# Side-chain replacements in an antibody Fv modelled against a bacterial DUF1488 protein

The starting design was an antibody Fv modelled against a largely helical, acidic surface of a bacterial DUF1488 domain-containing protein. All structures and effects on binding were computed by structure prediction, and none was measured.

Target: MALNFPNPSRSFDAARNGVRFTGHDGLFEVSFLVEAAALAKSESGRPDDPGMDTLDADERREAGALSAFDRQRRSVQDVAREAYSNARHASYVLVSSDFR

Starting design: VH: EVQLLESGGGLVQPGGSLRLSCAASGFSPPFVLMSWVRQAPGKGLEWVSSIKVRKGNTYYADSVKGRFTISRDNSKNTLYLQMNSLRAEDTAVYYCARLILVILLYDDNSVVWGQGTTVTVSS VL: QAVLTQPASLSASPGASASLTCTLRSGISVGKYYIYWYQQKPGSPPQYLLRYYSDSIKQQGSGVPSRFSGSKDASANAGILLISGLQSEDEADYYCMILQGLIEVFGGGTKLTVL

The two are predicted to dock like this:
């Protein structure tokens, strides 16, 4: 199984309250969403970014989720590989129970 | 690799109007402040106005409030500055700038400047 | 009372270091702000050098040599731009800036001469 993540881009999905990203199995693009709750599960000791003080509440939620994704990117990608190896789907949702 | 290009500068009489444009090319991060900053001949940098790109909140220096209006065309990735009731003291090079408000890993430069467009207000 | 104060000029020799200061007005703590630094050469737009909040929260501008670095002097209530190994092309005007809320506040600029 050769799921790779050559595209580092990610985006916030406000309706699902999660972060979207893509992986690639050769030429095939595989879509993922990781729930913000799953990302929050491992958050501790994070330095404050004073730029957050320039954001309103919904912006802070989005920025917080994207920052948490960026800090946990390797762990999220490992969970995504495991999900992909277990079953083939067009898209995946990674939830809190998928993380240790 | 955001690039910014200003246009719309020129010579105008006191009391006149001009509209400056700033065309942005390339990908833009989600938490962005777009700004106009001016520099009078032989002087330092002076902030004029800013807009939060996604939320639309606008901010103005006291010296331009009520005369200048910042806006953005969401579909064209273009920033505008409508300048009315121009005064000699508004003579400057006007720069467009993009500021990223929070550090996100693997982001581009926090600040990108345009090349500037010159506004001269003279009788 | 200016919010940010920079010395008007500074001279240093090639190969030496220059320490450019950006002092915040009394009542405004340097510890609460990113300090943004820009370089401007005659006839050119400003160029982003770096922003500095702390050693763990900072960003070097793309293509900006590592001899440019930011820091803070809390006792002087100042942001610092250090340029080591000065080269003739470092001769320029240098501006600091902070965001107060979403209002951009610039220092008056320092003209650095490399002699």
């Amino acid at each position: 199984m050769a799921l790779n993540f050559p595209n580092p881009s990610r985006s916030f999905d406000a309706a699902r309250n999660g972060v979207r990203f893509t992986g690639h199995d050769g030429l095939f693009e595989v879509s993922f969403l990781v729930e913000a709750a799953a990302l929050a599960k491992s958050e501790s000791g994070r330095p404050d970014d004073p730029g957050m003080d320039t954001l309103d509440a919904d912006e802070r939620r989005e920025a917080g989720a994207l920052s948490a994704f960026d800090r946990q990117r390797r762990s999220v990608q490992d969970v995504a590989r495991e999900a992909y190896s277990n079953a083939r789907h067009a898209s995946y949702v990674l939830v809190s129970s998928d993380f240790r | 690799e955001v690039q910014l290009l200003e246009s719309g500068g020129g010579l105008v009489q006191p009391g006149g109007s001009l509209r400056l444009s700033c065309a942005a090319s390339g990908f833009s991060p989600p938490f962005v402040l777009m700004s106009w900053v001016r520099q009078a001949p032989g002087k330092g940098l002076e902030w004029v106005s800013s807009i939060k790109v996604r939320k639309g909140n606008t901010y103005y220096a006291d010296s331009v409030k009520g005369r200048f209006t910042i806006s953005r065309d969401n579909s064209k990735n273009t920033l505008y500055l409508q300048m009315n009731s121009l005064r000699a003291e508004d003579t400057a090079v006007y720069y467009c700038a993009r500021l990223i408000l929070v550090i996100l890993l693997y982001d581009d430069n926090s600040v990108v400047w345009g090349q500037g467009t010159t506004v001269t207000v003279s009788s | 009372q200016a919010v940010l104060t920079q010395p008007a000029s500074l001279s240093a020799s090639p190969g030496a270091s220059a320490s450019l200061t950006c002092t915040l007005r009394s009542g405004i703590s340097v510890g609460k702000y990113y300090i943004y630094w820009y370089q401007q050469k005659p006839g050119s737009p400003p160029q982003y050098l770096l922003r500095y909040y702390s050693d763990s929260i900072k960003q070097q501008g793309s293509g900006v040599p590592s001899r440019f670095s930011g820091s803070k002097d809390a006792s002087a209530n100042a942001g610092i731009l250090l340029i080591s190994g000065l080269q003739s092309e470092d001769e320029a005007d240098y501006y600091c800036m902070i965001l107060q809320g979403l209002i951009e506040v610039f220092g008056g600029g320092t003209k650095l001469t490399v002699l």

Binder residues are marked HC (heavy chain) or LC (light chain) and numbered sequentially along each chain. Unmarked residues belong to the target.

HC F31 in CDR-H1 rested against L55, E59, E62 and A63. In CDR-H2, HC K52, HC R54 and HC K55 formed salt bridges along the acidic stretch from D56 to E62. Hydrophobic CDR-H3 residues met M52, T54, L55, S67 and D70, while the light chain touched P47, D49, P50 and T54. Each variant was built on the current lead, initially this design, and compared with it.

## 1. HC L105E

HC L105 in CDR-H3 lay against D70 and formed a backbone hydrogen bond to it. With glutamate there, the variant was predicted to bind better and became the current lead. HC E105 kept those contacts and added a salt bridge to R73. A polar side chain probably suited this charged patch better than leucine, despite the nearby negative charge of D70.

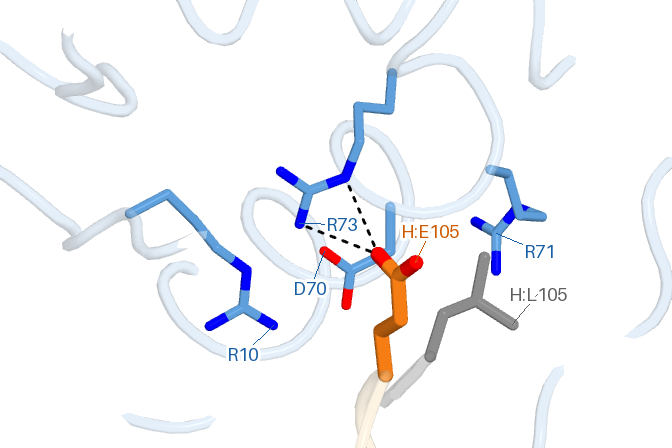
HC L105E near R10, D70, R71 and R73, with the old side chain gray, the new one orange and target residues blue. In every panel, a dashed line is a polar contact in that particular model; the text follows the consensus of the predictions, so the two can differ.

## 2. HC I103L + LC I103D

HC I103 only grazed D49, and LC I103 in CDR-L3 had no persistent target contact. Predicted binding was essentially unchanged, and the current lead stayed. The leucine remained marginal and the aspartate did not engage the target, which probably explained the indifference.

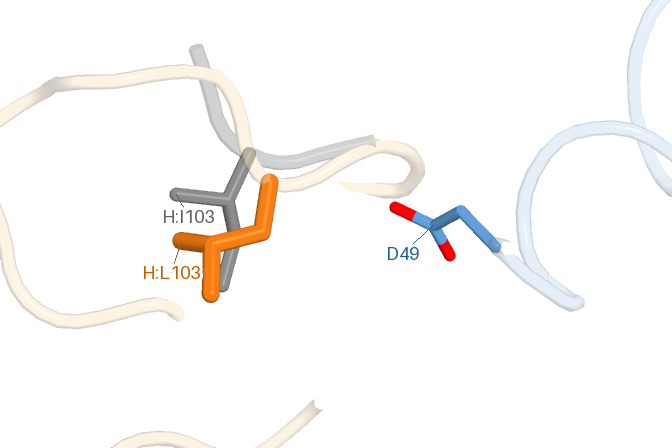
HC I103L beside target D49.

## 3. HC F31L + LC Y34T

HC F31 contacted L55, E59, E62 and A63, while LC Y34 in CDR-L1 lay against D49 and P50 and hydrogen-bonded to D49. The pair was predicted to bind worse and was dropped. Leucine reached only E59 and A63, and threonine merely brushed P50. Shrinking either aromatic side chain could have been responsible.

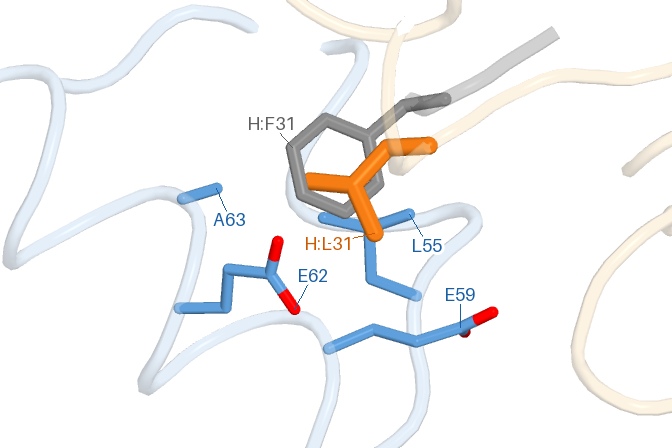
HC F31L with target L55, E59, E62 and A63.

## 4. HC I103L

This time HC I103, in glancing contact with D49, was replaced alone. The variant was predicted to bind about as well as the current lead and was not kept. Leucine sat just as loosely, suggesting that side-chain branching mattered little here.

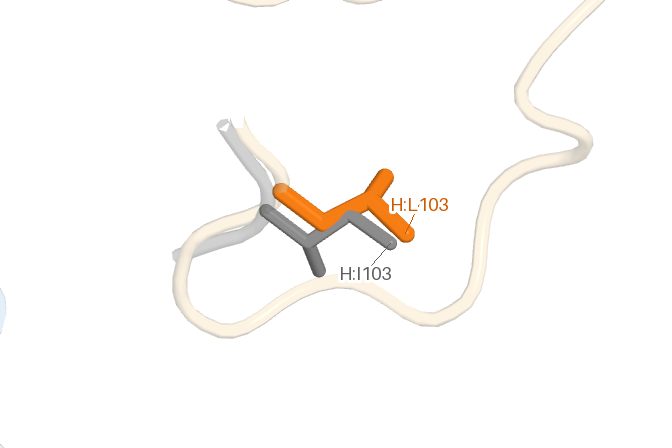
HC I103L, with no target residue close enough to draw.

## 5. HC V102H + HC E105Y

In CDR-H3, HC V102 touched G51, M52 and L55, and HC E105 engaged D70 and R73. Predicted binding worsened, so neither replacement was retained. Histidine contacted D49, M52 and A63, while tyrosine found no stable partner. The bulkier histidine may have shifted the loop, but this variant did not separate the two effects.

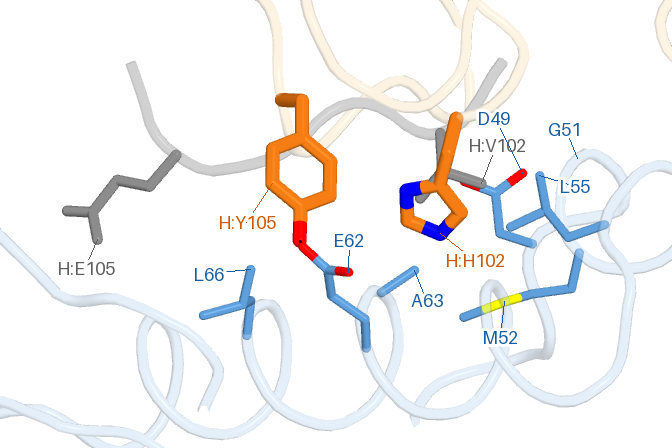
HC V102H + HC E105Y, with target residues including D49, M52, L55 and A63.

## 6. LC L102G

LC L102 in CDR-L3 rested on T54. The glycine variant was predicted to bind worse and was set aside. Its contact with T54 disappeared and none formed elsewhere, so the likely cost in this setting was an uncompensated loss of packing.

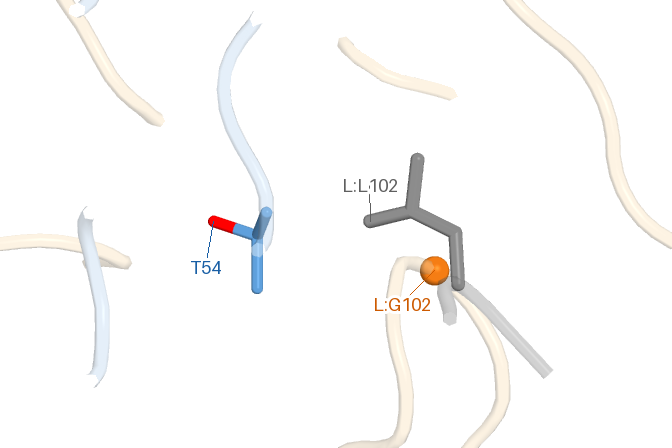
LC L102G beside target T54.

## 7. LC Y34I

LC Y34 hydrogen-bonded to D49 and lay across D49 and P50. Isoleucine gave a design predicted to bind worse, and tyrosine stayed. Only the P50 contact survived at this position. CDR-H3 gained backbone hydrogen bonds to D49 but lost packing on G51, L55 and L66. Tyrosine's combination of a ring and a hydroxyl probably suited the adjacent proline and aspartate.

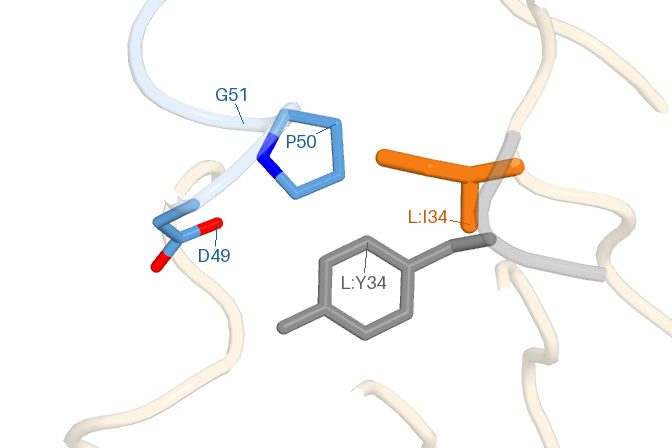
LC Y34I with target D49, P50 and G51.

## 8. HC E105Y + LC Y53F

HC E105 contacted D70 and paired with R73, while LC Y53 in CDR-L2 leaned on P50. Binding was predicted to be similar, leaving the current lead in place. Phenylalanine preserved the P50 contact. HC Y105 lacked the salt bridge but kept the packing and backbone hydrogen bond to D70, suggesting that an uncharged polar residue could serve. That tolerance pointed toward HC V102H as the likelier liability in variant 5.

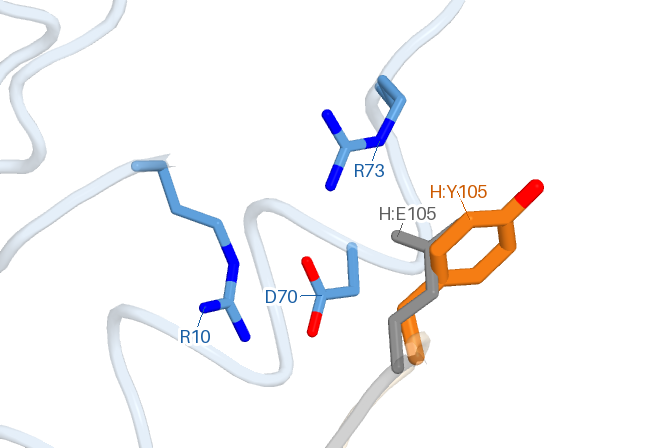
HC E105Y near target R10, D70 and R73.

## 9. LC I103D

LC I103 made no lasting contact with the target. Aspartate alone made no appreciable difference to predicted binding and was not adopted. It also stayed clear of the target, presumably too far away for its charge to matter.

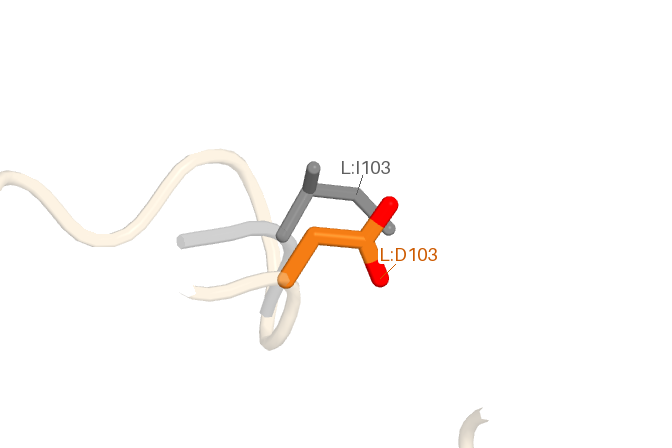
LC I103D, with no target residue within drawing range.

## 10. HC L101T

HC L101 in CDR-H3 sat against T54 and L55. The threonine variant was predicted to bind comparably, and leucine was retained. Threonine gave up L55 but both touched and hydrogen-bonded to T54. The new polar interaction may have offset the lost hydrophobic packing.

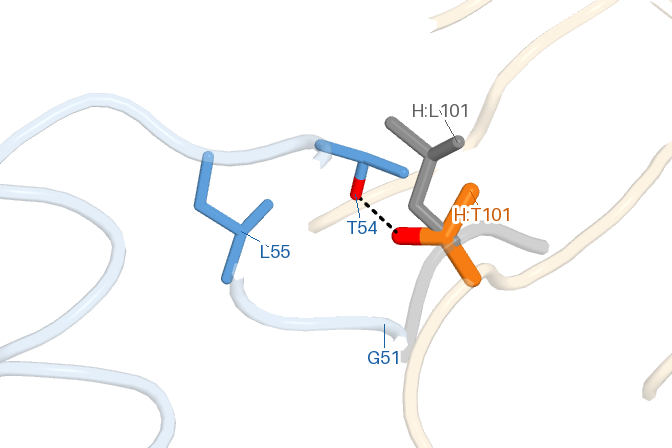
HC L101T with target G51, T54 and L55.

## 11. HC F31N + LC Y53M

HC F31 spanned L55, E59, E62 and A63, and LC Y53 touched P50. This combination was predicted to bind far worse and was discarded. Methionine still met P50, but asparagine retained only L55, and CDR-H3 lost packing on T54, L66 and S67. Removal of the HC F31 ring was the likelier cause, although it was not tested alone.

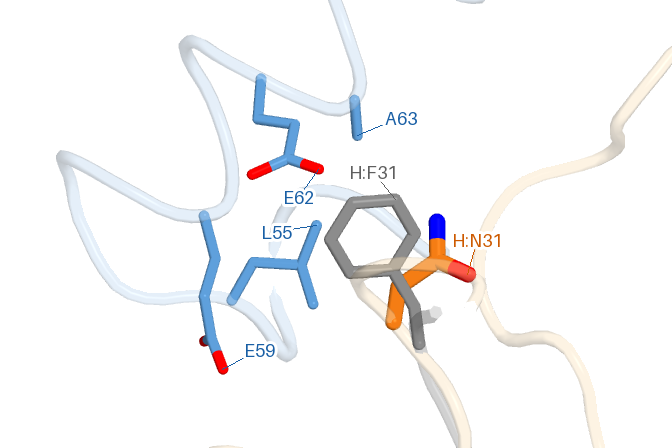
HC F31N with target L55, E59, E62 and A63.

## 12. HC I100P

HC I100 preceded the contacting stretch of CDR-H3 and had no stable target contact itself. With proline, the design was predicted to bind better and became the current lead. Proline did not engage the target either, but its neighbours rearranged. HC V102 met D49, HC I103 formed a backbone hydrogen bond to D49, and HC Y106 reached D70. HC V102 left L55, and the HC E105 salt bridge lapsed. Proline may have helped by restricting the loop to a favourable shape.

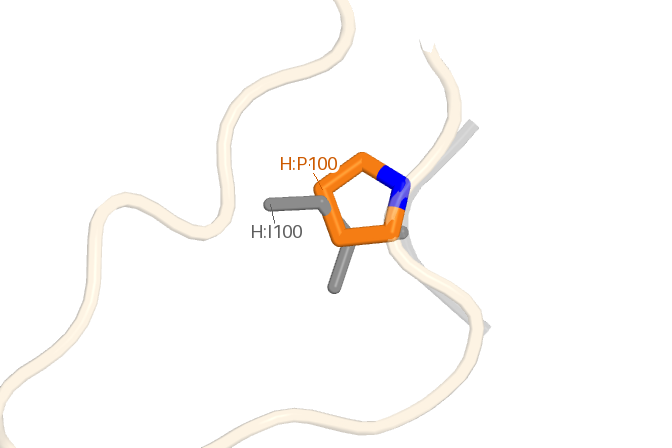
HC I100P, with no target residue near enough to show.

## 13. HC I103L

HC I103 now hydrogen-bonded to D49 through its backbone. Leucine left predicted binding about the same and was not carried forward. The bond persisted, as expected for an interaction that did not use the side chain.

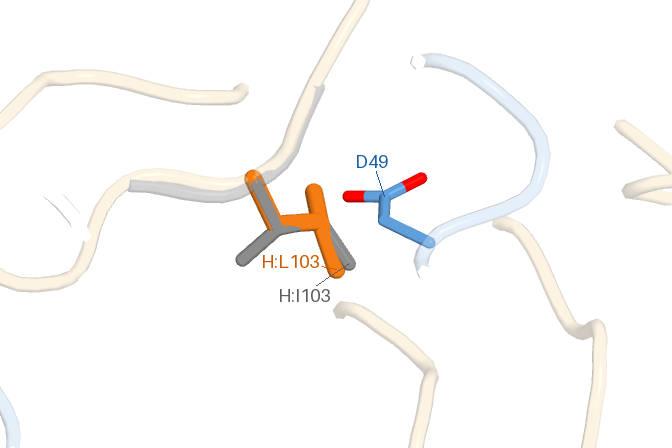
HC I103L next to target D49.

## 14. HC K52T + LC L102G

HC K52 formed a salt bridge with E59 and a hydrogen bond to the backbone of T54, the residue on which LC L102 rested. The double variant was predicted to bind better and took over as the current lead. Both new residues only skimmed T54, but neighbouring LC G101 gained a backbone hydrogen bond to it, and HC E105 paired with R73 again.

Smaller side chains may have let the CDR-L3 backbone approach T54. LC L102G alone had been unfavourable in variant 6, so its effect appeared to depend on context, which now included both HC K52T and HC I100P.

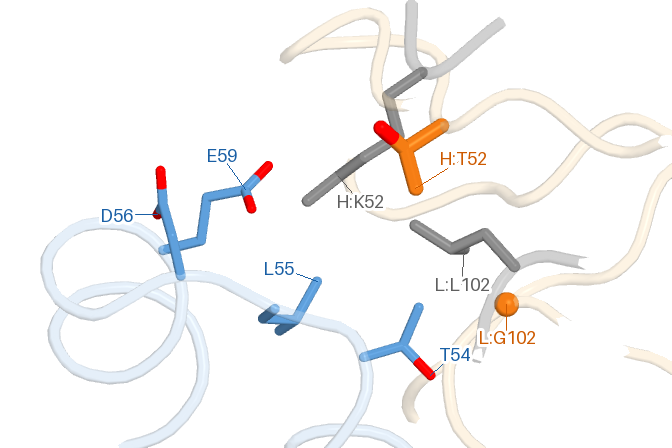
HC K52T + LC L102G with target T54, L55, D56 and E59.

## 15. LC G102T

LC G102 made only faint contact with T54. Threonine led to worse predicted binding, so glycine remained. The new side chain packed against T54, while CDR-H3 contacts shifted, gaining a salt bridge to R10 and losing that to R73. Added bulk may have disturbed how the Fv sat in this background.

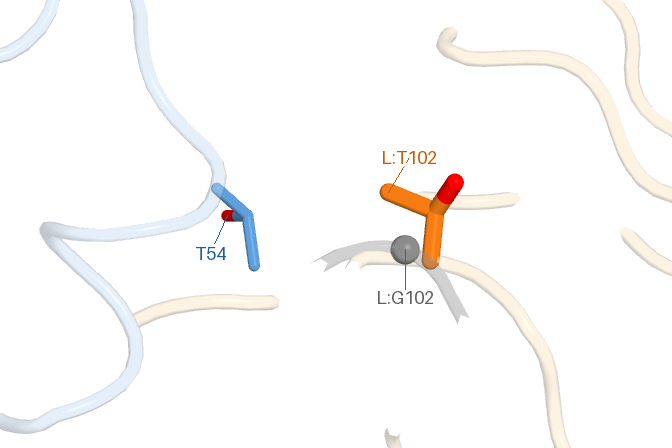
LC G102T beside target T54.

## 16. HC I103L + HC L104F

HC I103 held D49 through a backbone hydrogen bond, and HC L104 touched L66. The variant was predicted to bind much like the current lead and was not kept. The bond survived, and phenylalanine reached A63 as well as L66. The site seemed to accommodate a ring without rewarding it.

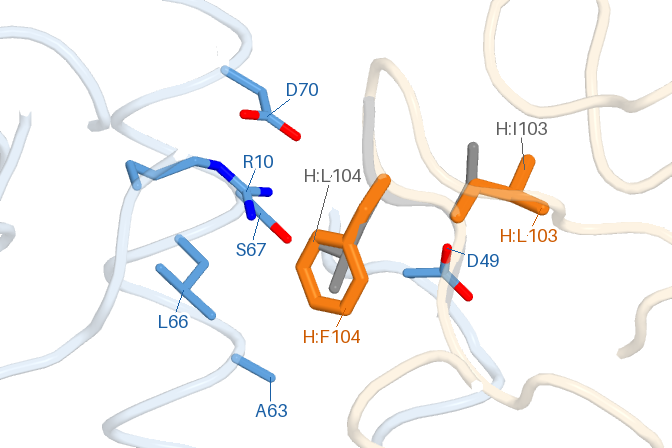
HC I103L + HC L104F, with target residues including D49, A63, L66 and S67.

## 17. HC F31Y + HC V102R

HC F31 lay on L55, E59, E62 and A63, and HC V102 on D49. Predicted binding was far worse, and the pair was rejected. Tyrosine exchanged L55 for L66 and hydrogen-bonded to E62. Arginine formed a salt bridge with D49 and a hydrogen bond to S67, but approached the positively charged R71. The HC I103 hydrogen bond and HC E105 salt bridge were lost. Crowding and repulsion may have outweighed the new polar contacts, though neither replacement was isolated.

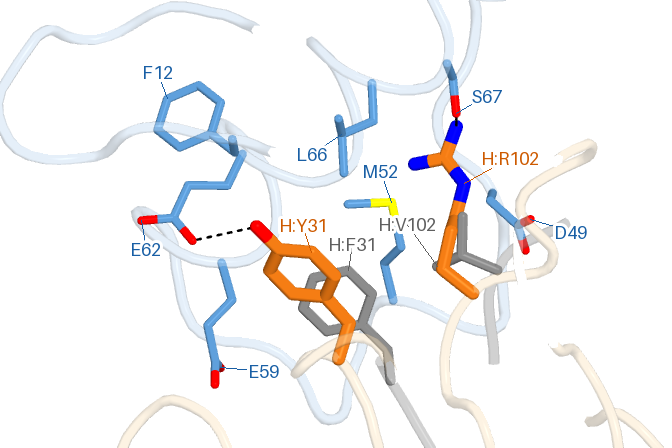
HC F31Y + HC V102R, with target residues including D49, M52, E62, L66 and S67.

## 18. HC R54H

HC R54 formed a salt bridge with E62. The histidine variant was predicted to bind worse and was not retained. Histidine scarcely reached E59, and the salt bridges to E62, D58 and R73 disappeared, although one formed to R10. Being shorter and mostly neutral, histidine was probably a poor partner for this acidic helix.

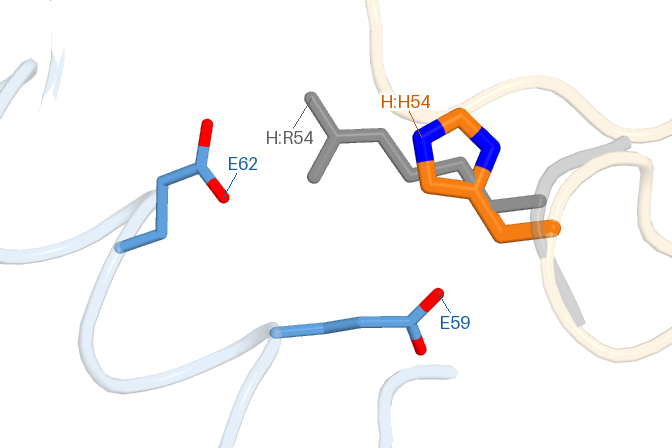
HC R54H near target E59 and E62.

## The final design and what the predictions favoured

The best design was variant 14, which carried HC K52T + HC I100P + HC L105E + LC L102G. It was predicted to bind far better than the starting design, and its interface was modelled with confidence.

Final design: VH: EVQLLESGGGLVQPGGSLRLSCAASGFSPPFVLMSWVRQAPGKGLEWVSSITVRKGNTYYADSVKGRFTISRDNSKNTLYLQMNSLRAEDTAVYYCARLPLVILEYDDNSVVWGQGTTVTVSS VL: QAVLTQPASLSASPGASASLTCTLRSGISVGKYYIYWYQQKPGSPPQYLLRYYSDSIKQQGSGVPSRFSGSKDASANAGILLISGLQSEDEADYYCMILQGGIEVFGGGTKLTVL

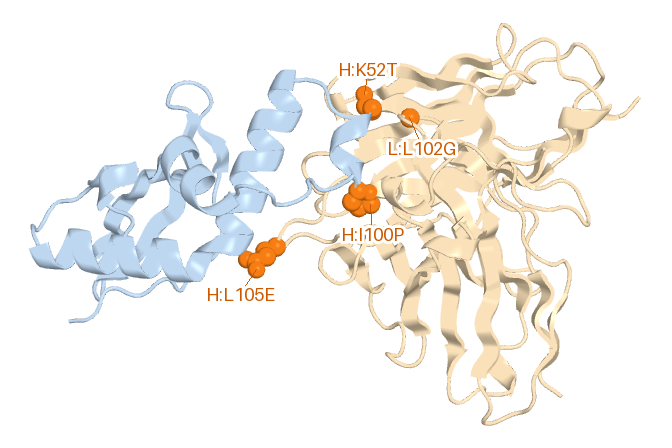
The final complex, with the target pale blue, the binder pale orange and side chains that differ from the start as orange spheres.

Along the target's acidic stretch, the predictions favoured phenylalanine at HC 31 and a long, positively charged side chain at HC 54 facing E62. HC K55 paired with D58 but was never varied. Around D49 and P50, they favoured tyrosine at LC 34 and a compact valine at HC 102, with either tyrosine or phenylalanine tolerated at LC 53. Near D70 and R73, glutamate was preferred to leucine at HC 105, although its salt bridge appeared dispensable.

Loop shape also seemed to matter: proline was favoured at HC 100, as was threonine at HC 52 together with glycine at LC 102. HC 101, HC 103, HC 104 and LC 103 tolerated the replacements tried. The predictions argued against variants that removed the ring at HC 31 or LC 34, enlarged HC 102, weakened the charge at HC 54, or changed LC 102 on its own.